# A nanobody against an Acetobacter DUF218 domain protein, mutation by mutation

The target is a DUF218 domain-containing protein from Acetobacter, and the binder is a nanobody, a single antibody domain that reaches its target mainly through three loops, CDR1 to CDR3.

Target sequence: MTPIIIFGAALRPDGSATETLRRRIAAAVAHGWRIGDALYVPTGGVPQSGVTEAQVMTALLLDAGIARDAILPEDRAGDTCDSVLICSDMLRELGHRGPVSIVTSDFHMMRCAAMALFAGWRITRVPATALHPRGRAWRMWVWAREFPATAWDVALVVLWRAGVMKTP

Starting binder sequence: QVQLQESGGGLVQAGGSLRLSCAASGITISDGMVAWYRQTPGKQRERIAIIQPGGKITYVDSVKGRFTISRDDAKNTMYLQMNSLIPEDTAVYYCNLLTIEYGEMESFWGRGTQVTVSS

The two are predicted to dock like this:
Amino acid sequence: MTPIIIFGAALRPDGSATETLRRRIAAAVAHGWRIGDALYVPTGGVPQSGVTEAQVMTALLLDAGIARDAILPEDRAGDTCDSVLICSDMLRELGHRGPVSIVTSDFHMMRCAAMALFAGWRITRVPATALHPRGRAWRMWVWAREFPATAWDVALVVLWRAGVMKTP
Amino acid sequence: QVQLQESGGGLVQAGGSLRLSCAASGITISDGMVAWYRQTPGKQRERIAIIQPGGKITYVDSVKGRFTISRDDAKNTMYLQMNSLIPEDTAVYYCNLLTIEYGEMESFWGRGTQVTVSS
């Protein structure tokens, strides 16, 4: 059984899934069809109109024909770093020592992968293709944002590994 | 453009058999997940059988052992063999195809075919 960690994305104000989130679920489902023996771990606990990202992702996975016993939602994480730390504890409690697939949008993958590697995961990257409304300037702005966020999040993971901070 | 068309429904006596067919046009079923659903009046549509692209088949408990889902990729058609029918199997049956292309999931539905099982 291979865990597929699916990182959440912002919900619409009415609690419905954004296109970003739908594309992450599509990538996860397609990957799960390829590997065959998957445990889907949708992660994200920020509520919008009474539902969390993990709850919305669980519903989308069920609609895509994934059995309920193949879904282990994580709905407490407040951000991407929380997702990695909480999912690390969940993987340890499951006794899982093998590879972990991670699913997030292509523009967000560097940050998620870096955190996962520093948390000690052996990862397979499964990027979801994002819709880009703009050209190169928009892509450079996204990368300018992601680079400092990655440095900050990795520092937090390192502090967590050292025992300086606790899993949220 | 994409169409799924069910056939093979009708009236059958309890203990009998029917074979439902669902022909797809405008899309190839071989790369998608194929499924059969049913809906009784006043209830939500229930998924009863699926085949994932890798060949994994799943049934709901109420039909396990009696119904068999299959597909013929050369004919672009999916099937549901229904044996040992009981009156509780009376419903409108729908075929469904779920595809993932260019990063997007899309679901296609047939119009439905009535199955009525008399006692």

Residues are numbered sequentially along each chain as shown, not by an antibody scheme. No binding was measured here: the structures and the effects of every mutation are computed predictions.

The modelled site on the target is a mostly apolar patch. Ala26, Val29, Ala30 and Trp33 lie in one helical stretch, Leu62 to Ala64 in another, and Gly65 and Ile66 in the loop that follows. Arg23 adds a positive charge at one edge, with the negative Glu19 nearby.

In the starting model, the binder's Met33 (CDR1) sat against the target's Trp33, Ala64 and Gly65. From CDR2, Ile50 met Gly65, while Gln52 and Pro53 lay on Trp33. From CDR3, Leu98 touched Ala64, Ile100 nestled among Ala26, Val29, Ala30 and Trp33, and Met105 covered Ala26 and Ala64. Tyr102 hydrogen-bonded to Arg23 through its backbone, and Glu104 formed a salt bridge with Arg23 despite the like charge of Glu19 close by. The framework residue Arg47 hydrogen-bonded to the backbone of Leu62.

Each step below changed two binder residues in the running best, and the pair was carried forward only if it was predicted to do better.

## Step 1: T99N and G103Y

The mutations T99N and G103Y, both in CDR3, were predicted to be severely damaging together, so the starting design remained the running best. Thr99 had made no lasting contact with the target, and Gly103 had only grazed Arg23 and Ala26. The model could not place the changed interface reliably, so the new contacts cannot be read. Glycine has no side chain, and the bulk of tyrosine may have disturbed the loop.

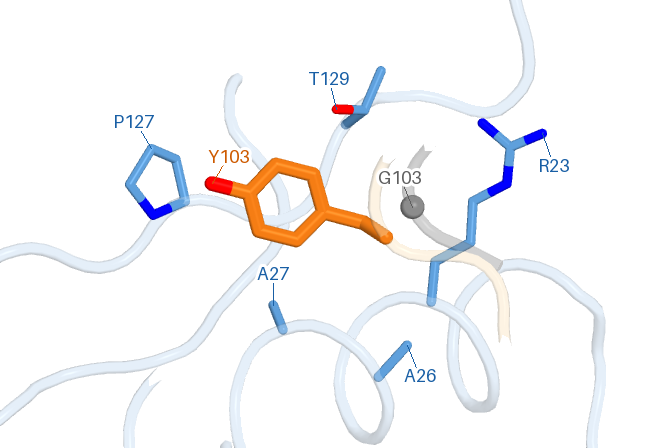
Close-up of G103Y, with the old side chain in gray, the new one in orange and the target's residues, including Arg23, Ala26 and Ala27, in blue. These views use one predicted model apiece and draw its polar contacts as dashes; a bond that most other predictions lack is treated as absent in the text.

## Step 2: P53V and I100H

With P53V in CDR2 and I100H in CDR3, the modelled interface deteriorated greatly, and the running best stood. Pro53 had rested on the target's Trp33, and Ile100 had filled the apolar ground between Ala26, Val29, Ala30 and Trp33. The new pose was too uncertain to show what replaced those contacts. Histidine is more polar than isoleucine, which probably suited such greasy surroundings poorly, though the share owed to P53V is unknown.

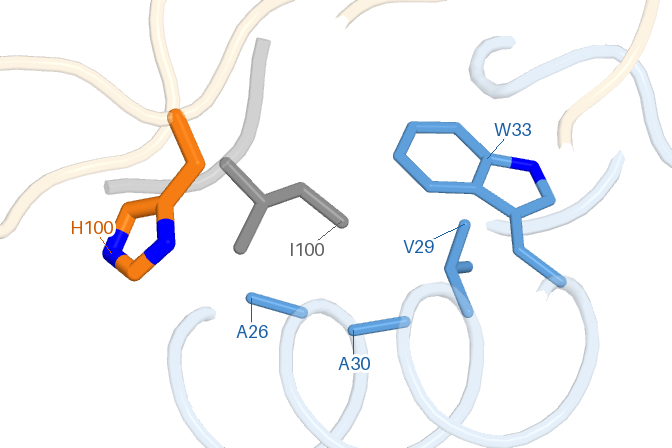
Close-up of I100H, laid onto the earlier design's pose, with the target's Ala26, Val29, Ala30 and Trp33.

## Step 3: G103Y and S107D

G103Y, this time paired with S107D, underperformed the running best in silico by a clear margin and was not kept. Here the model did place Tyr103: it lay against the target's Arg23, Ala27, Ala128 and Thr129, far more contact than Gly103 had made. Residue 107 had no stable contact with the target before or after. The added contacts therefore do not explain the loss; a cost to the loop from replacing glycine is one possibility.

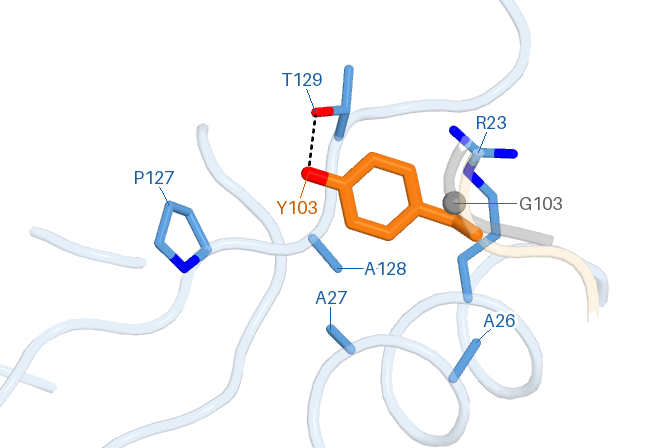
Close-up of G103Y, with the target's Arg23, Ala26, Ala27, Pro127, Ala128 and Thr129.

## Step 4: D31F and P53L

Predicted binding was much weaker with D31F in CDR1 and P53L in CDR2, and the running best did not change. Asp31 had made only slight contact with the target's Trp33, whereas Pro53 had lain squarely on it. Both replacements are large and apolar, which might have seemed suited to a tryptophan, but no trustworthy pose emerged. The contacts give no reason for the loss, and the two mutations cannot be separated.

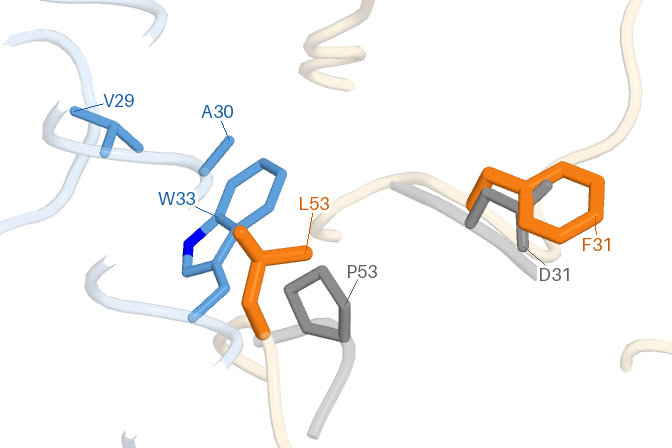
Close-up of P53L and D31F, laid onto the earlier design's pose, with the target's Val29, Ala30 and Trp33.

## Step 5: P53A and E104D

The pair P53A and E104D was predicted to be highly damaging, and the running best was retained. Yet the listed contacts survived: Ala53 still touched the target's Trp33, and Asp104 kept both the salt bridge to Arg23 and the uneasy closeness to Glu19. Both new side chains are smaller than the old ones, so they may have held the same partners less well. That is only an inference, since the contacts themselves do not account for so large a drop.

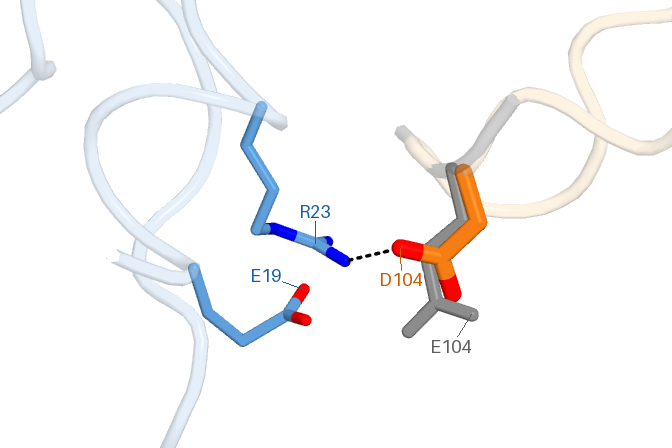
Close-up of E104D, with the target's Glu19 and Arg23.

## Step 6: D31N and M33F

D31N and M33F, both in CDR1, left the modelled interface far worse, so neither was carried forward. Asp31 had scarcely met the target's Trp33, but Met33 had covered Trp33, Ala64 and Gly65. The new arrangement could not be modelled with confidence. Methionine is flexible and phenylalanine carries a rigid ring, so the ring may have fitted this shared surface less easily; the loss of charge at position 31 could also have played a part.

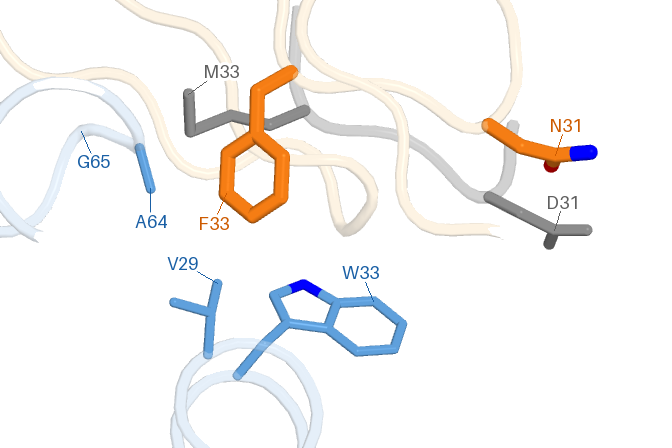
Close-up of M33F and D31N, with the target's Val29, Trp33, Ala64 and Gly65.

## Step 7: P53S and I100T

Together, P53S and I100T underperformed in silico by a wide margin, leaving the running best in place. The mutations removed proline from the target's Trp33 and isoleucine from the apolar pocket of Ala26, Val29, Ala30 and Trp33. The model gave no dependable view of what followed. Threonine is close to isoleucine in branching but smaller, and it carries a polar hydroxyl, which plausibly weakened the apolar contact.

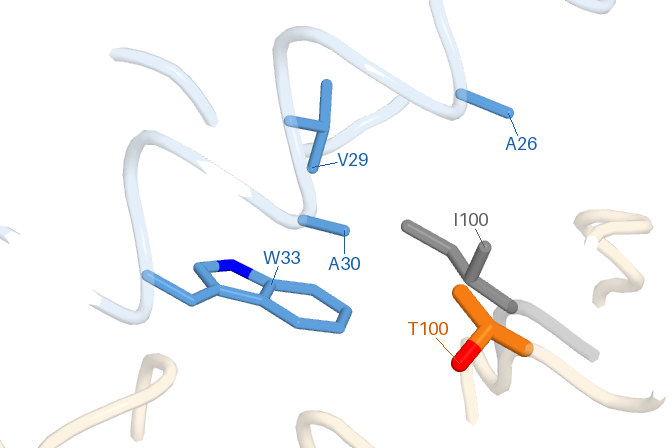
Close-up of I100T, laid onto the earlier design's pose, with the target's Ala26, Val29, Ala30 and Trp33.

## Step 8: Y102D and E106T

Y102D and E106T, both in CDR3, were predicted to be advantageous as a pair, and the design carrying them became the running best. Little changed in the contacts. Residue 102 kept its hydrogen bond to the target's Arg23, which comes from the backbone and so did not depend on the tyrosine side chain. Residue 106 had no settled contact with the target either way. The contacts do not explain the gain, nor do they show which mutation earned it.

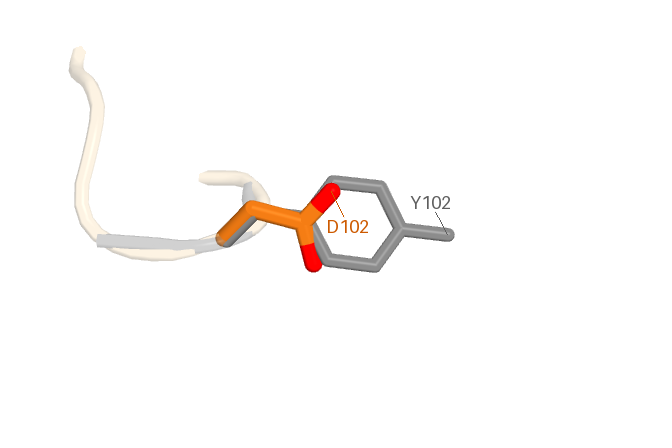
Close-up of Y102D, where no target residue is close enough to be drawn.

## Step 9: P53S and E104L

Added to the new running best, P53S and E104L made predicted binding much weaker and were dropped. Ser53 still touched the target's Trp33. Leu104 lay against Glu19 and Arg23, but the salt bridge that Glu104 had formed with Arg23 was gone, and the binder's Ile50 lost its contact with Gly65. Leucine can offer neither charge nor a side-chain hydrogen bond, a likely poor match for two charged neighbors.

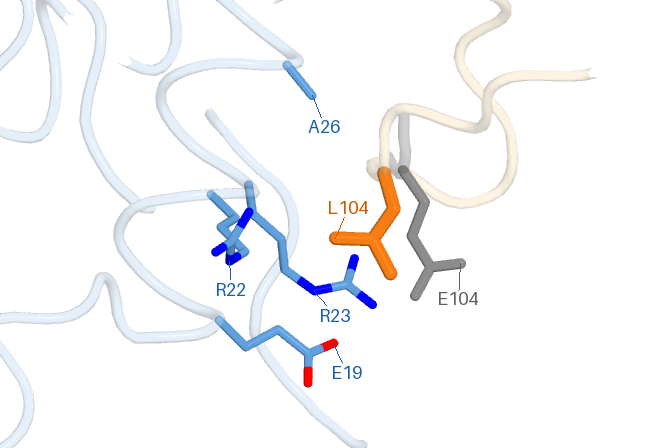
Close-up of E104L, with the target's Glu19, Arg22, Arg23 and Ala26.

## Step 10: T28S and E104Q

T28S and E104Q were predicted to be tolerated: the result was about level with the running best, which stayed as it was. Residue 28, in CDR1, had no firm contact with the target in either form. At position 104, the salt bridge to Arg23 gave way to a hydrogen bond with Glu19. Glutamine is about as long as glutamate and still polar, though uncharged, so the new bond may have made up for the lost one.

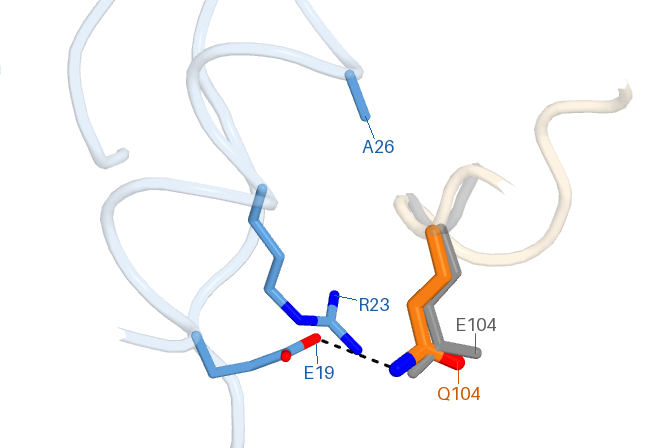
Close-up of E104Q, with the target's Glu19, Arg23 and Ala26.

## Step 11: P53A and E104F

The modelled interface deteriorated sharply with P53A and E104F, and the running best was kept. Ala53 remained on the target's Trp33, but the neighboring Gln52 of the binder lost its own contact there. Phe104 spread over Glu19 and Arg23 without replacing the salt bridge to Arg23. As with leucine, an apolar side chain probably served this charged pair badly, although P53A may share the blame.

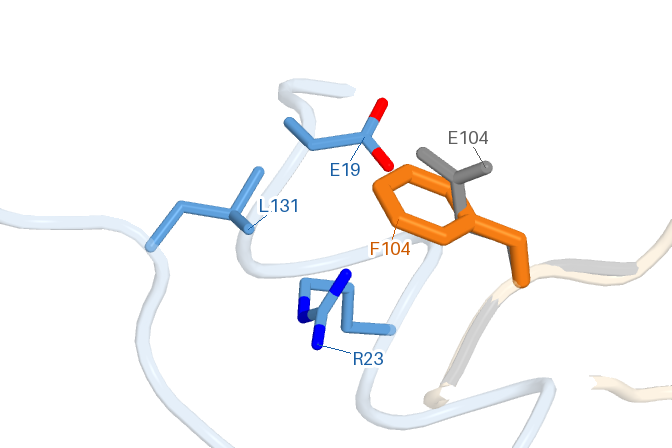
Close-up of E104F, with the target's Glu19, Arg23 and Leu131.

## Step 12: G54I and G103T

G54I in CDR2 and G103T in CDR3 were predicted to be damaging, though not among the most severe losses so far, and the running best held. On paper the interface grew. Ile54 settled on the target's Gly36, where Gly54 had only brushed Trp33; Thr103 hydrogen-bonded to Arg23 and touched Ala27 and Ala128; and the binder's Met105 reached Ile25. The contacts do not explain the loss. Both mutations removed a glycine, so lost loop flexibility is a possible cause.

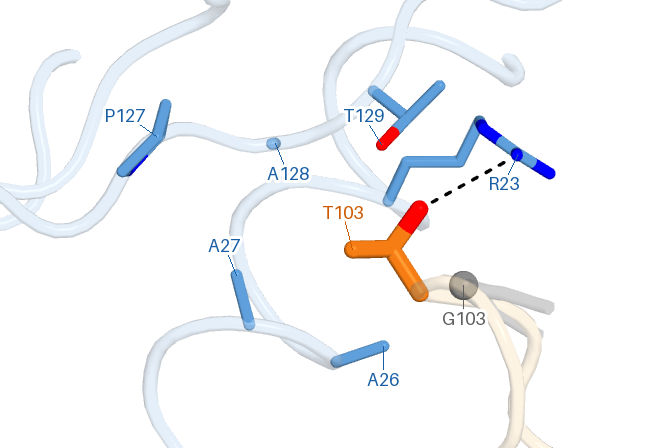
Close-up of G103T, with the target's Arg23, Ala26, Ala27, Pro127, Ala128 and Thr129.

## Step 13: M33P and G103D

M33P and G103D underperformed the running best in silico, again by a plain margin, and were set aside. Asp103 gained much: contact with the target's Arg23 and Ala27, and hydrogen bonds to both the backbone and the side chain of Thr129. Met105 also gained Ile25. Against this, Pro33 kept Trp33 but lost Gly65, and Gln52 let go of Trp33. Proline is smaller and stiffer than methionine, which may be why it covered less.

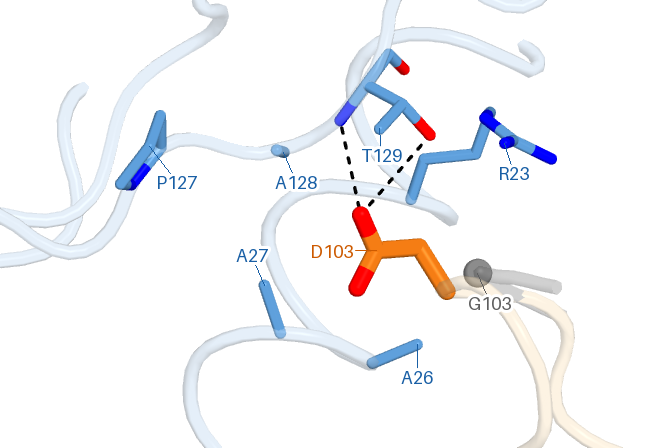
Close-up of G103D, with the target's Arg23, Ala26, Ala27, Pro127, Ala128 and Thr129.

## Step 14: K56Y and E104D

K56Y in CDR2 and E104D in CDR3 were predicted to weaken binding greatly, so the running best was unchanged. Lys56 had just skimmed the target's Gly36, and Tyr56 found no stable partner. Asp104 kept the salt bridge to Arg23 but sat close to the like-charged Glu19, while the binder's Leu98 gained Trp33. Aspartate is shorter than glutamate and may be less well placed between these charges, but the contacts alone do not explain the size of the loss.

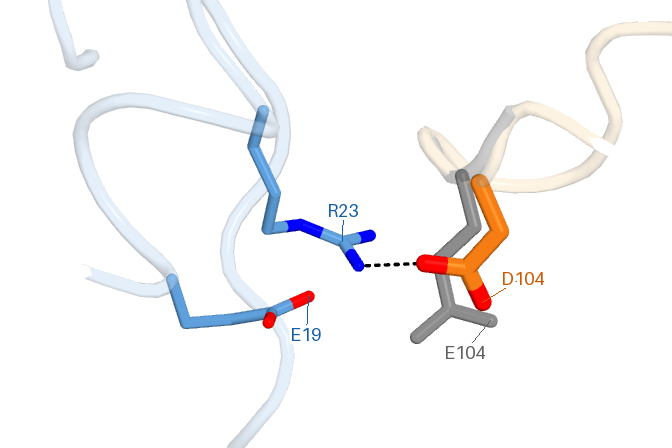
Close-up of E104D, with the target's Glu19 and Arg23.

## Step 15: I50K and I100Q

I50K and I100Q were predicted to be strongly damaging together, and neither was carried forward. Lys50 exchanged apolar contact with the target's Gly65 for a hydrogen bond to its backbone. Gln100 merely skirted Ala26 and Ala30, losing Val29 and Trp33. Around them, Met33 lost Gly65, Arg47 lost its bond to Leu62, and Met105 moved from Ala64 to Trp33, while Glu104 gained packing against Arg23. Polar glutamine probably could not replace isoleucine on so apolar a surface.

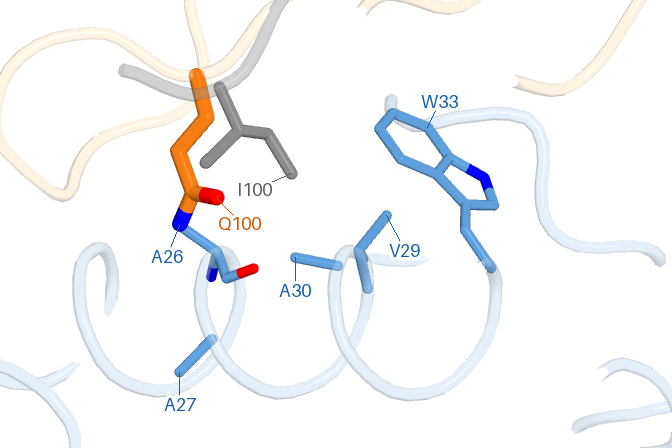
Close-up of I100Q, with the target's Ala26, Ala27, Val29, Ala30 and Trp33.

## Step 16: I50L and L98H

Predicted binding fell heavily with I50L in CDR2 and L98H in CDR3, and the running best remained. Leu50, though as apolar as isoleucine, made only faint contact with the target's Gly65. His98 stayed on Ala64 and added a hydrogen bond to the backbone of Asp63. The binder's Arg47 switched its hydrogen bond from the backbone of Leu62 to that of Gly65. The different shape of leucine may have cost contact at Gly65, but the effect of L98H cannot be separated.

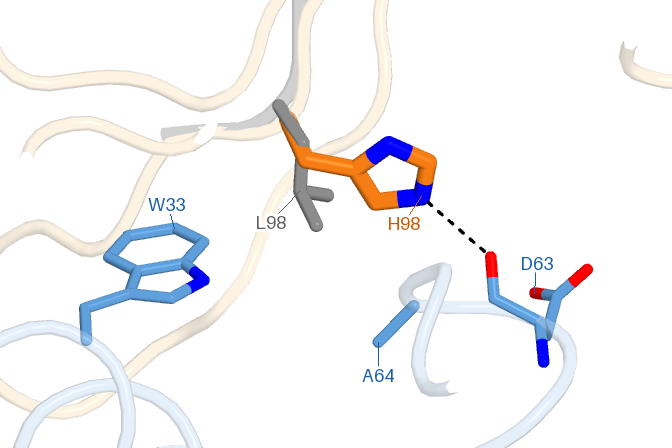
Close-up of L98H, with the target's Trp33, Asp63 and Ala64.

## Step 17: M33Q and I100V

M33Q and I100V outperformed the running best in silico, and the design carrying both took its place. Gln33 still lay on the target's Trp33 and now hydrogen-bonded to it and to the backbone of Ala64, though it gave up Gly65. Val100 kept Ala26, Ala30 and Trp33, losing only Val29, and the binder's Leu98 gained Trp33. Glutamine's ability to hydrogen-bond as well as pack probably suited this spot, but the two mutations were never tested apart.

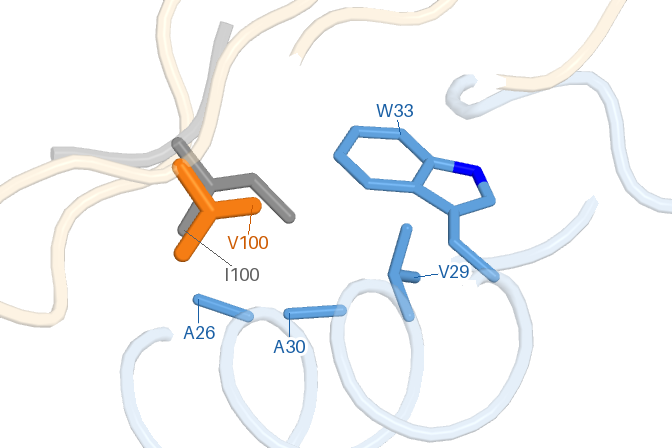
Close-up of I100V, with the target's Ala26, Val29, Ala30 and Trp33.

## The best design

The last running best was the best design overall. It carries Y102D, E106T, M33Q and I100V, and it is predicted to bind better than the starting design, through an interface modelled with confidence.

Final binder sequence: QVQLQESGGGLVQAGGSLRLSCAASGITISDGQVAWYRQTPGKQRERIAIIQPGGKITYVDSVKGRFTISRDDAKNTMYLQMNSLIPEDTAVYYCNLLTVEDGEMTSFWGRGTQVTVSS

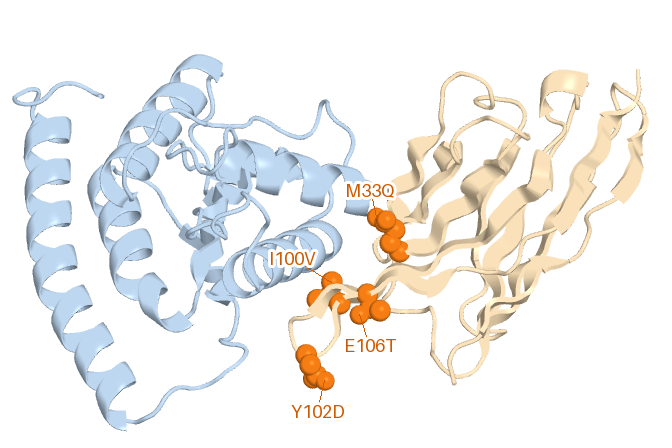
The whole final complex, with the target in pale blue, the binder in pale orange and the side chains that differ from the start as orange spheres.

## What this target wants from a binder

The predictions favor a binder that covers the target's Trp33 and the small apolar residues around it, then meets the charged edge at Arg23 with polar groups.

Position 100 is the clearest case. It faces Ala26, Ala30 and Trp33, and the predictions favor a branched, fully apolar side chain: isoleucine served well and valine was part of the best design, while histidine, threonine and glutamine all appeared in pairs that lost heavily. At position 33, a flexible side chain that can lie on Trp33 seems best. Methionine worked, and glutamine, which can also hydrogen-bond, came with a gain; phenylalanine and proline came with losses.

Proline at position 53 is worth keeping on Trp33, since valine, leucine, alanine and serine all came with large losses, though always beside a second mutation. Isoleucine at position 50, against Gly65, is likewise the safer choice over lysine or leucine, with the same doubt.

At position 104, near Arg23 and Glu19, a long polar side chain is favored. Glutamate and glutamine came out about level, whereas leucine, phenylalanine and the shorter aspartate accompanied large losses. Position 102 reaches Arg23 through its backbone, so its side chain appears free to change, and aspartate was part of a predicted gain.

Finally, contacts alone are a poor guide. Tyrosine, threonine and aspartate at position 103 all gained contacts in at least one model, yet every pair containing them was predicted to be worse. The predictions favor leaving that glycine alone.